# A minibinder against bacterial NADH pyrophosphatase

Target, NADH pyrophosphatase: MATPEFIQHLRRSIGHDLLWLPGCTAVVLHEGRVLLGRRADNGNWGLITGIVEPGEDPGVATRRECLEETGVEITVDALVRVKAGGEVQFPNGDRCQFLDHTFLCSYLSGDARVADDESLAVDWYPVDELPPMPEHQAERLRAALEFTGRTGFES

Starting binder, 88 residues: GRRRSRRSRRRAEQFIAFIETYRRLAEKRGSPEEAEEELYRIMYRAADFGQDDDNEGLSTFEDIRRVLAYLREHPGASPEEVIEELDL

The predicted pose of the binder on its target:
């Protein structure tokens, strides 16, 4: 999937200046396993993530991203955590900062597969036998596994 | 300096994945410029929403730029050659 058109349009006006964007993260659980993807750009395993588009609710974006990247249909069950990320700078100089919305999700249907060029692999891992992945990804997964019905946020 | 064992190996694996993806895209798109644009879009779309604590990790875009420049000059270079030549 390509960069959303609205971001391309904004970049023509603001260049590389900081963009504040809403993001979404799917913790998709099924029978003690979590759905993970391996990023094509660096080979790291992690959760399914994406950018929330203008006019789109974060839970809707979460379902859309999961389907587009893996072919898996999910229910989005709860908002686990809302957290601001640090600044990210891309090799072309673009700067972004995301407000992440992490959702607890359940498998509904579909065979997990690589469905676009953004992943090298997609697979289900037991939640107690995870592959190596970045700490910030592990924190999101942990938050979802420990979810007690109260959405987490800093204040 | 001497390469660090686990951290240095993990970083090398990340660059191997990056280089292999670049080549796959370059074959599909037919030009280095288009492959680089698609790589940026993949990075942008899949951006981390947090930061790793590793000072030498993915936060140094200078090394990514060096790899891309090298591959434009040496399109047949192996990932191992690139990593050794650029001291990654």
């Amino acid at each position: 999937m390509a960069t959303p058109e609205f971001i391309q349009h904004l970049r023509r006006s603001i260049g590389h200046d900081l963009l504040w964007l809403p993001g979404c993260t799917a913790v998709v659980l099924h029978e003690g396993r979590v759905l993970l993807g391996r990023r094509a750009d660096n080979g790291n395993w992690g959760l399914i993530t994406g950018i929330v588009e203008p006019g789109e609710d974060p839970g809707v974006a979460t379902r859309r991203e999961c389907l587009e990247e893996t072919g898996v249909e999910i229910t989005v069950d709860a908002l686990v955590r809302v957290k601001a990320g640090g600044e990210v700078q891309f090799p072309n100089g673009d700067r972004c900062q995301f407000l992440d919305h992490t959702f607890l999700c359940s498998y509904l249907s579909g065979d997990a597969r690589v469905a676009d060029d953004e992943s090298l692999a997609v697979d289900w891992y037991p939640v107690d036998e995870l592959p190596p992945m970045p700490e910030h990804q592990a924190e999101r997964l942990r938050a979802a596994l420990e979810f007690t019905g109260r959405t987490g946020f800093e204040s | 300096g001497r390469r660090r064992s686990r951290r240095s190996r993990r970083r090398a694996e990340q660059f191997i994945a990056f280089i292999e993806t670049y080549r796959r895209l370059a074959e599909k798109r037919g030009s280095p410029e288009e492959a680089e644009e698609e790589l940026y879009r993949i990075m942008y779309r899949a951006a981390d929403f947090g930061q790793d604590d590793d000072n030498e990790g993915l936060s140094t875009f200078e090394d990514i730029r060096r790899v891309l420049a090298y591959l434009r000059e040496h399109p047949g270079a192996s990932p191992e050659e690139v990593i050794e030549e650029l001291d990654l």

The binder's second helix runs through the middle of the site. It meets the target's N-terminal segment, an acidic cluster (E65, E69, E118) and a largely nonpolar patch (F90, P91, F98). Helix 1 lies against target A40 to N44 and D117, and helix 3 covers target Q89 to P91. The loop after helix 2 reaches target R39 and H136.

Plausible as they may be, the structures and binding effects described here are computed, and none has been measured. Substitutions are always in the binder, and each variant is built on the running best, initially the starting design.

## The flanking helices and the binder loop

Variant 1 combines L25→H and R65→L. Binder L25 grazes target D117, while R65 hydrogen-bonds to the backbone of target P91. The modelled interaction gets weaker, and the starting design stays. The variant has no reliable pose, so its contacts cannot show which substitution is responsible.

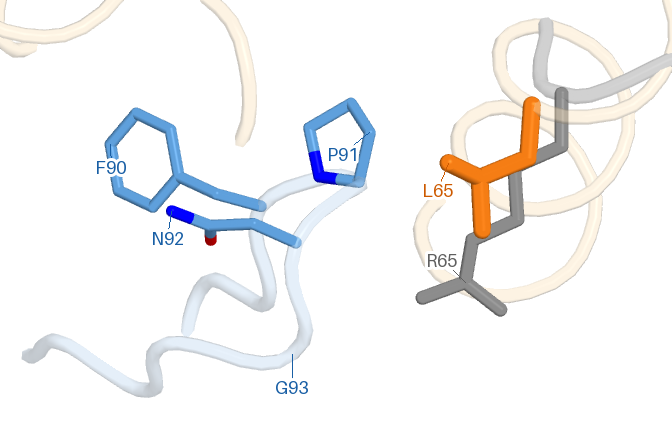
R65→L beside target F90, P91, N92 and G93, with the old side chain gray, the new one orange and target residues blue. The close-ups each come from a single predicted structure, whose polar contacts are dashed; a bond that most other predictions lack is treated as absent in the text.

Variant 2 makes Q14→T and D52→V. Binder Q14 rests on target N42 and hydrogen-bonds to N44, and binder D52 skims target P134 to H136. The result is a weaker modelled interaction, and both are dropped. Threonine stays against target N42 without the hydrogen bond, valine finds no lasting partner, and binder Q51 loses its bond to the target E87 backbone. A nonpolar residue at 52 may unsettle the loop, though its effect is not isolated.

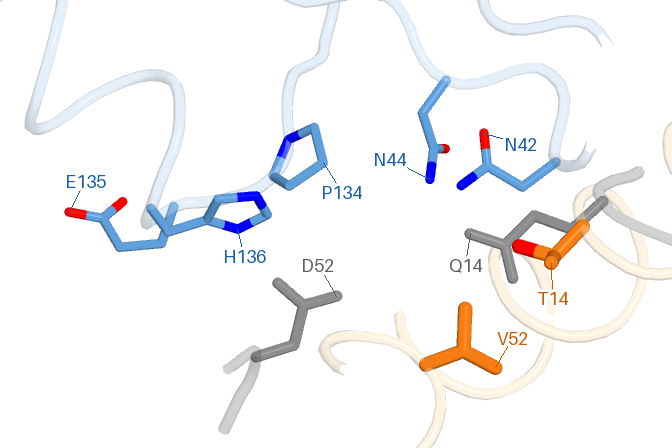
Q14→T and D52→V with target N42, N44 and P134 to H136.

Variant 3 enlarges two alanines, A46→L and A47→T. The first lies against target R39 and bonds to it through its backbone, and the second touches target F90 and F98. The modelled interaction is about unchanged, so neither is kept. Leucine now reaches target T49 and F98 and threonine meets target V88, but binder F49 loses target G23, T49 and F98. The added bulk seems to trade one set of contacts for another.

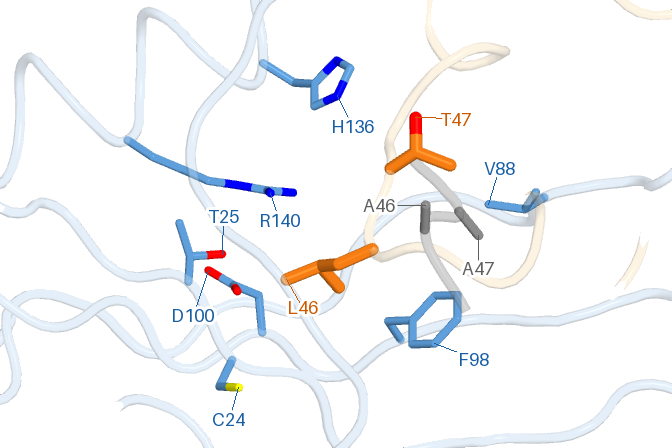
A46→L and A47→T near target V88, F98 and D100, with the old binder overlaid on the new pose.

## The acidic cluster and the target's N-terminus

Variant 4 carries R41→W and R45→K. Binder R41 lies on target A2 and T3. Binder R45 forms salt bridges with target E65, E68, E69 and E118, but also sits near the positive target R64. The modelled interaction gets stronger, and this becomes the running best.

Tryptophan spreads across target T3, P4, I7 and I51, a mostly nonpolar surface suited to a broad ring. Lysine keeps the bridges to target E65, E69 and E118, adds a backbone hydrogen bond to target T49, and is no longer close to target R64. Better burial and less repulsion could both contribute.

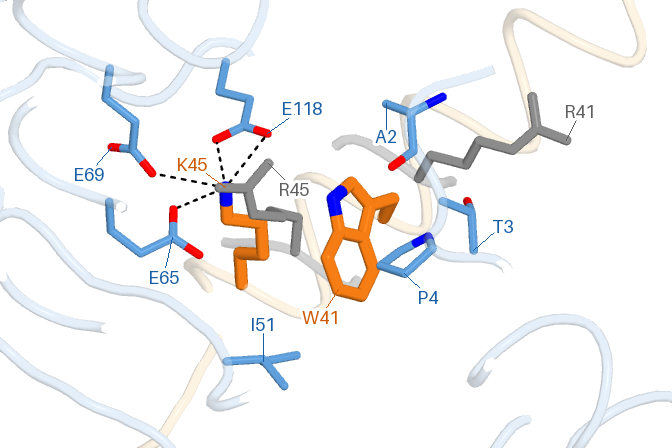
R41→W and R45→K among target A2, T3, P4, I51, E65, E69 and E118.

## Between target D41 and P91

Variant 5 brings F18→L, A47→G and F61→N. In the running best, F18 contacts target D41, A47 contacts target F90, and F61 covers target Q89 to P91. Together they strengthen the modelled interaction, and all three are carried forward. Leucine still meets target D41, while glycine only brushes target V88 and F98. Asparagine stays against target F90 and P91 and hydrogen-bonds to the Q89 backbone. Satisfying that backbone with a small amide is a plausible gain, but the credit cannot be divided.

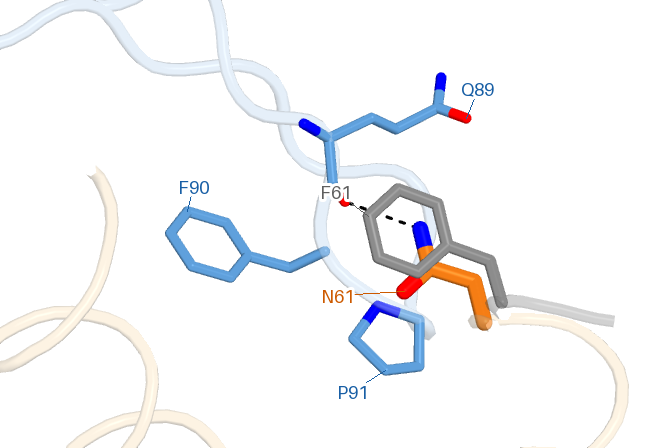
F61→N against target Q89, F90 and P91.

Variant 6 pairs A17→K with Y40→M. The alanine touches target N42, and the tyrosine lies on target P91 and N92. Little changes in the modelled interaction, and the running best stands. Methionine covers the same residues as tyrosine, suggesting that the ring is dispensable. Lysine extends to target G43 and L120, but its charge approaches target R38, which may cancel the extra packing.

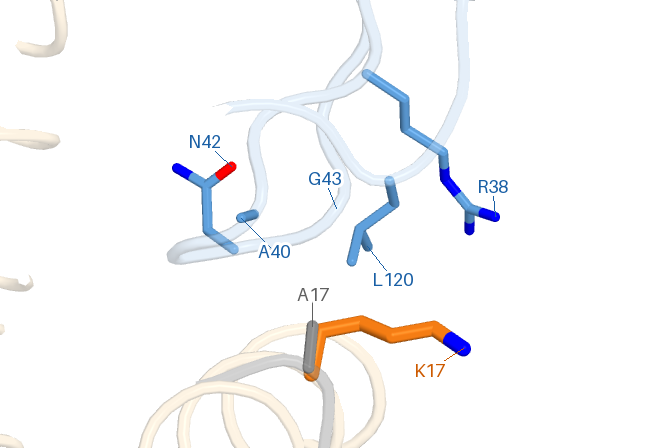
A17→K near target R38, A40, N42, G43 and L120.

Variant 7 makes A17→Q and M43→N. Binder A17 sits by target N42, while M43 spans target D41, F90 and P91. The modelled interaction becomes much weaker, and the pair is discarded. Glutamine shifts to target G43 and L120. Asparagine hydrogen-bonds to target D41 but no longer reaches P91, and the bonds from binder Y44 to target D94 and binder R65 to target P91 disappear. Since position 17 tolerates a long lysine, the likelier cause is the loss of methionine's nonpolar reach, which new polar contacts apparently cannot replace.

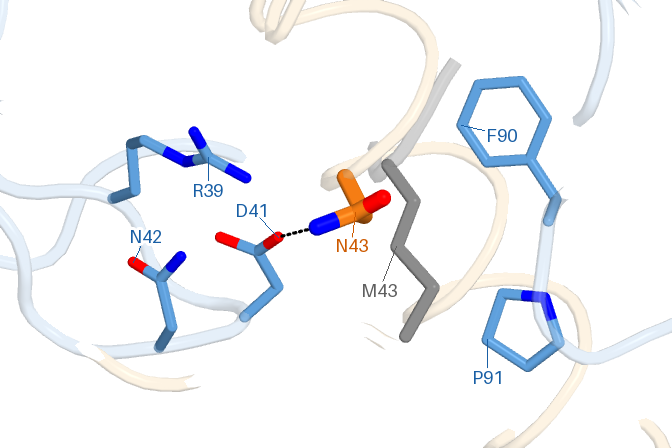
M43→N with target R39, D41, N42, F90 and P91.

## Around helix 2 and along the rim

Variant 8 introduces E38→V and F49→L. Binder E38 lies on target M1 and hydrogen-bonds to its backbone, close to the like-charged target D117. Binder F49 by now makes only glancing contact with target R39. The modelled interaction weakens sharply, and neither substitution is retained. No dependable pose emerges to explain it. Valine cannot make glutamate's side-chain hydrogen bond and is less favorable in a helix, but the leucine may also be involved.

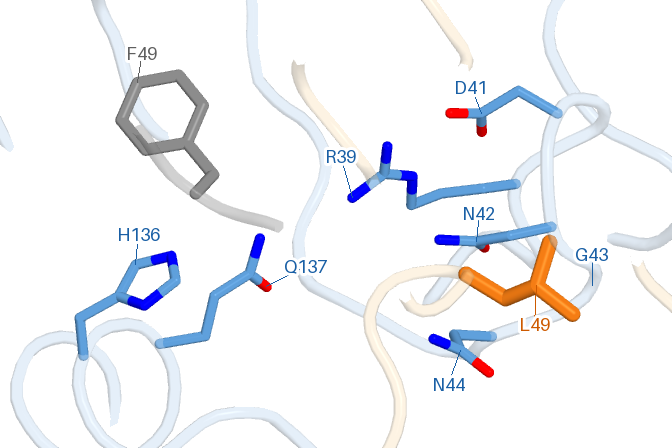
F49→L near target R39, D41 to N44, H136 and Q137, with the variant overlaid on the earlier design's pose.

Variant 9 adds negative charge through Q51→E and R65→E. Binder Q51 has no steady partner, and R65 leans on target P91 and bonds to its backbone. The modelled interaction holds about level, leaving the running best in place. Position 51 remains free, E65 of the binder scarcely reaches target P91, and binder Y40 picks up target F90. The arginine's hydrogen bond looks dispensable, which casts some suspicion on L25→H in variant 1.

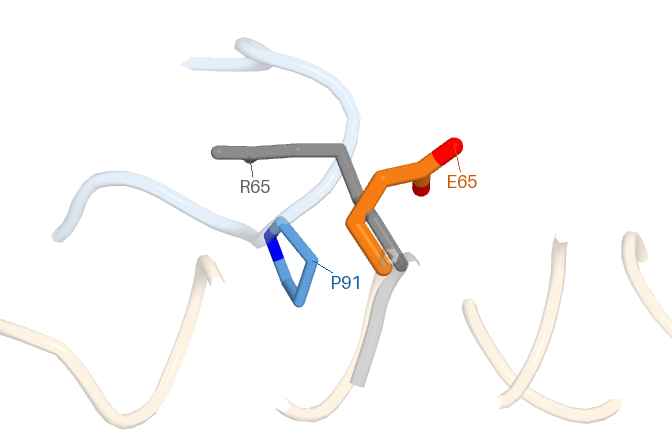
R65→E beside target P91.

Variant 10 combines Y40→R, at the contact with target P91 and N92, and Q51→G, at a position with no regular contact. The modelled interaction is neither clearly stronger nor weaker, and both are left behind. Arginine keeps target N92 and forms a salt bridge with target D94 but leaves P91, perhaps an even exchange. Glycine makes no lasting contact either.

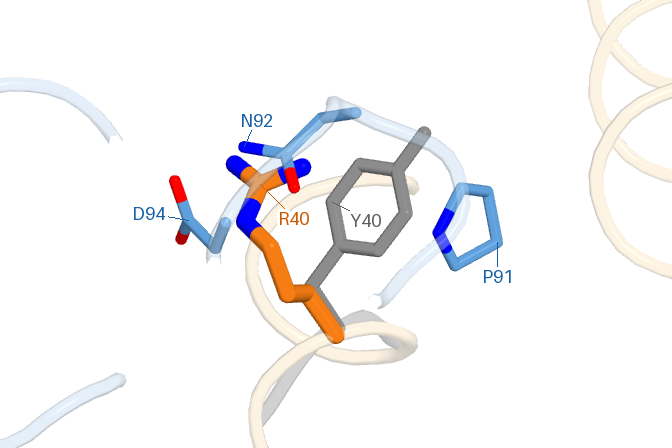
Y40→R with target P91, N92 and D94.

Variant 11 carries Q14→H and R65→S, replacing the hydrogen-bond partners of target N44 and the target P91 backbone, respectively. Again the modelled interaction stays much the same, as does the running best. Histidine touches target N42 without bonding to N44, serine preserves the bond to target P91, and binder R24 gains one to the target D117 backbone. The bond to target N44 thus appears replaceable, making D52→V the likelier liability in variant 2.

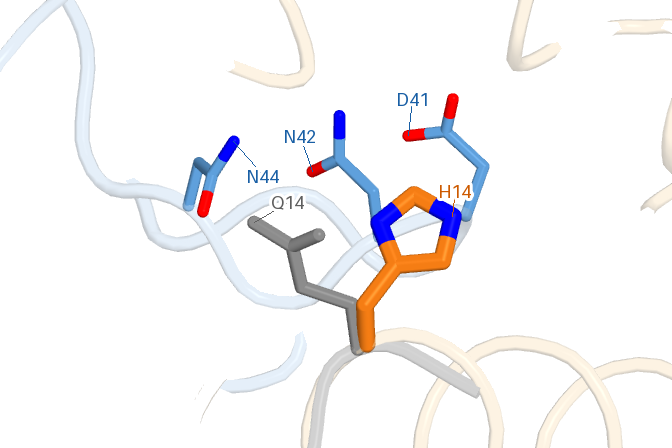
Q14→H beside target D41, N42 and N44.

## The target's R39 and D117 neighborhoods

Variant 12 makes A17→T, T21→S and E38→R. Binder A17 touches target N42, T21 bonds to the target A40 backbone, and E38 bonds to target M1 near D117. There is no appreciable change in the modelled interaction, and the set is not adopted. Threonine and serine reproduce the old contacts. Arginine keeps the bond to target M1 and bridges to target D117 and E118, while binder R24 loses its own bridge to D117. One arginine may simply be displacing another.

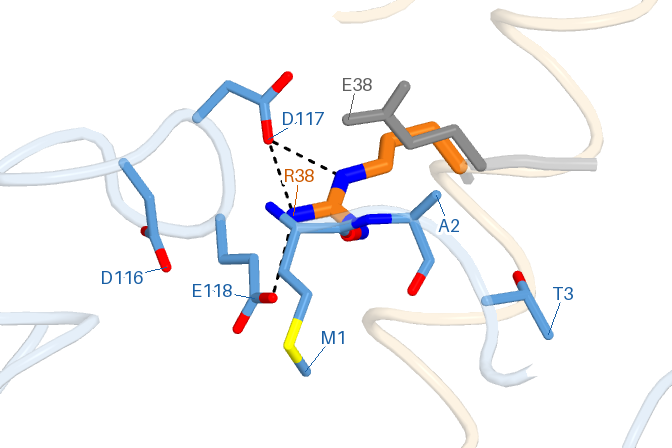
E38→R between target M1 to T3 and D116 to E118.

Variant 13 repeats T21→S, this time with F49→V. The threonine bonds to target A40, and the phenylalanine lightly touches target R39. A stronger modelled interaction makes this the running best. Serine holds the same contacts, while valine rests on target F90 and its backbone hydrogen-bonds to target R39 and N42. Binder I42 also gains target R39. Because serine brings no evident gain in variant 12, valine is the more probable contributor, perhaps by letting the loop backbone settle against the target. Neither substitution is tested alone.

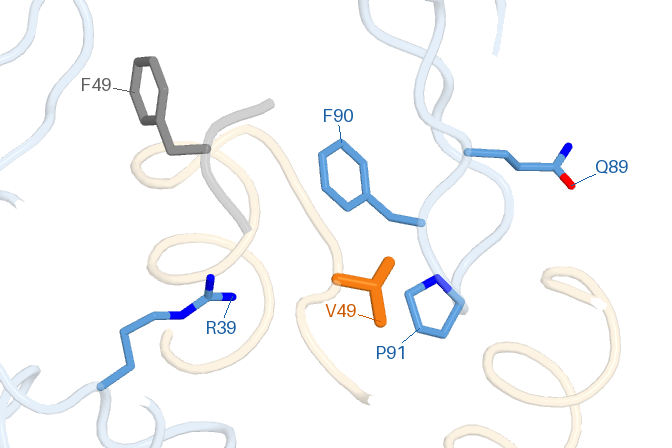
F49→V near target R39 and Q89 to P91, with the old binder overlaid on the new pose.

## Contacts from helices 1, 2 and 3

Variant 14 introduces L18→K and M43→R. Both old side chains touch target D41, and the methionine also lies on target F90 and P91. The modelled interaction is far weaker, so the running best is retained. With no trustworthy pose, the new contacts are unknown. Positive charges might seem suited to an aspartate, but this result and variant 7 both fit a need for nonpolar packing at position 43.

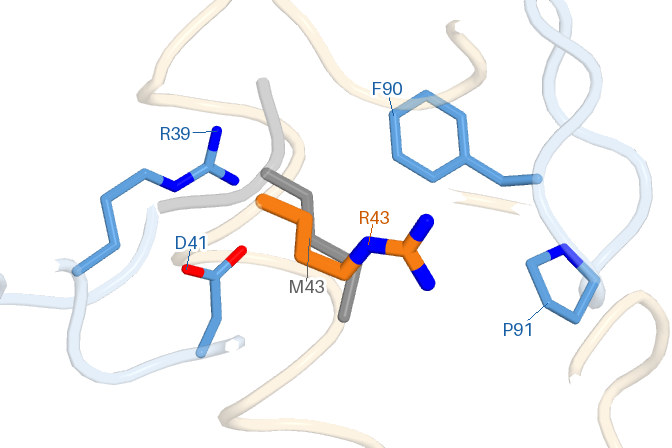
M43→R with target R39, D41, F90 and P91.

Variant 15 shortens two neighbors through E38→D and L39→G. The glutamate bonds to the target M1 backbone, and the leucine rests on target D41. This weakens the modelled interaction, and neither is kept. Aspartate only skims target M1 and A2, glycine has no stable contact, and binder V49 loses its backbone bond to target N42. Lost reach is a likely reason, and glycine may also loosen helix 2.

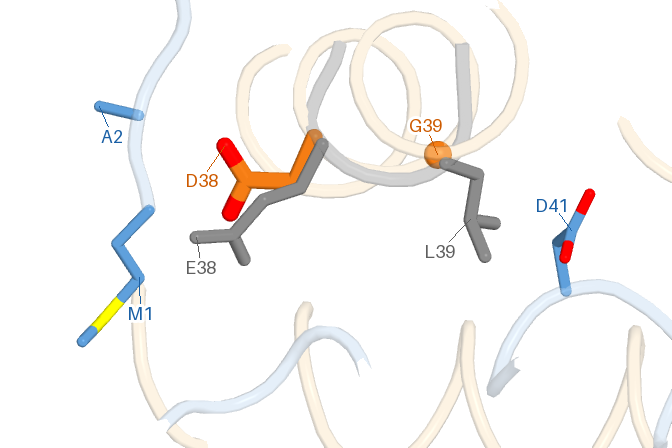
E38→D and L39→G near target M1, A2 and D41.

Variant 16 pairs K28→D with N61→W. Binder K28 forms a salt bridge with target D117, while N61 bonds to the target Q89 backbone and touches P91. The modelled interaction comes out weaker, and the pair is set aside. Aspartate loses contact with the target. Tryptophan covers target Q89 to P91 and bonds to the F90 backbone instead. Reversing the charge near target D117 is a plausible cost, although the large ring may share the blame.

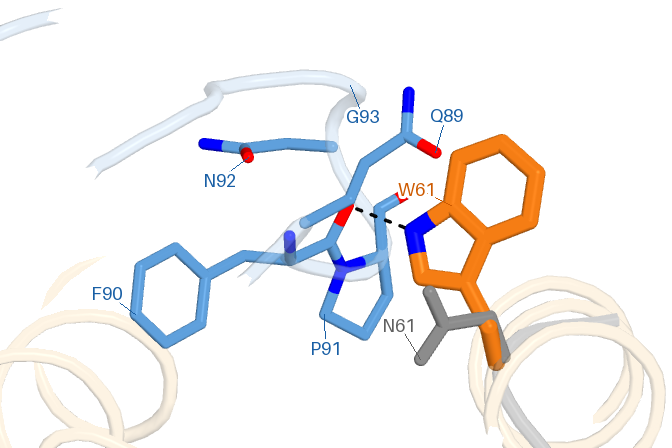
N61→W against target Q89 to G93.

## The interface as a whole

The best design overall is variant 13, whose modelled interaction is far stronger than that of the starting design and whose interface is confidently predicted. It carries F18→L, T21→S, R41→W, R45→K, A47→G, F49→V and F61→N.

Final binder: GRRRSRRSRRRAEQFIALIESYRRLAEKRGSPEEAEEELYWIMYKAGDVGQDDDNEGLSTNEDIRRVLAYLREHPGASPEEVIEELDL

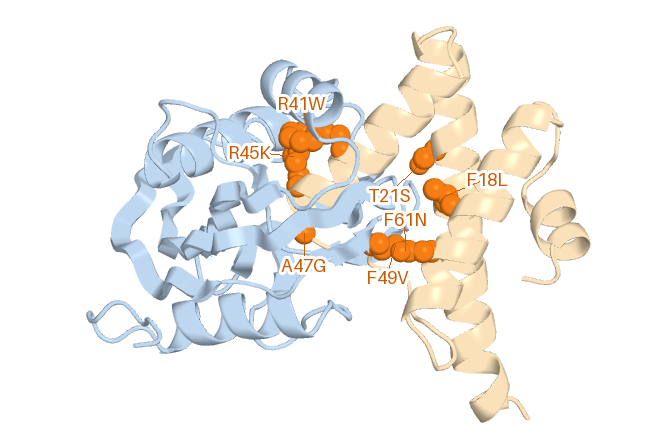
The whole final complex, with the target pale blue, the binder pale orange and side chains that differ from the start as orange spheres.

The predictions favor an interface carried by helix 2, though substitutions always come in groups and individual preferences are inferred. Binder position 41 suits a broad aromatic against target P4, I7 and I51. Position 43 suits a flexible nonpolar chain reaching target F90 and P91, and position 45 a lysine facing the acidic cluster. Binder Y44, never varied, hydrogen-bonds to target R11 and D94.

In the binder loop, the favored arrangement has glycine at 47, the unchanged D48 paired with target R39, and valine at 49 with its backbone bonded to target R39 and N42. On the flanks, the predictions favor a small hydroxyl at 21, positive charge at 28 toward target D117, a long polar side chain at 38 and a small amide at 61. Binder positions 17, 40, 51 and 65 appear more tolerant, and extra salt bridges from 38 or 40 bring no clear predicted gain.

The predictions argue most against a polar or charged residue at 43 and against valine at 38 combined with leucine at 49. They also disfavor shortening 38 and 39 together, and suggest caution with histidine at 25, an acid at 28 or valine at 52.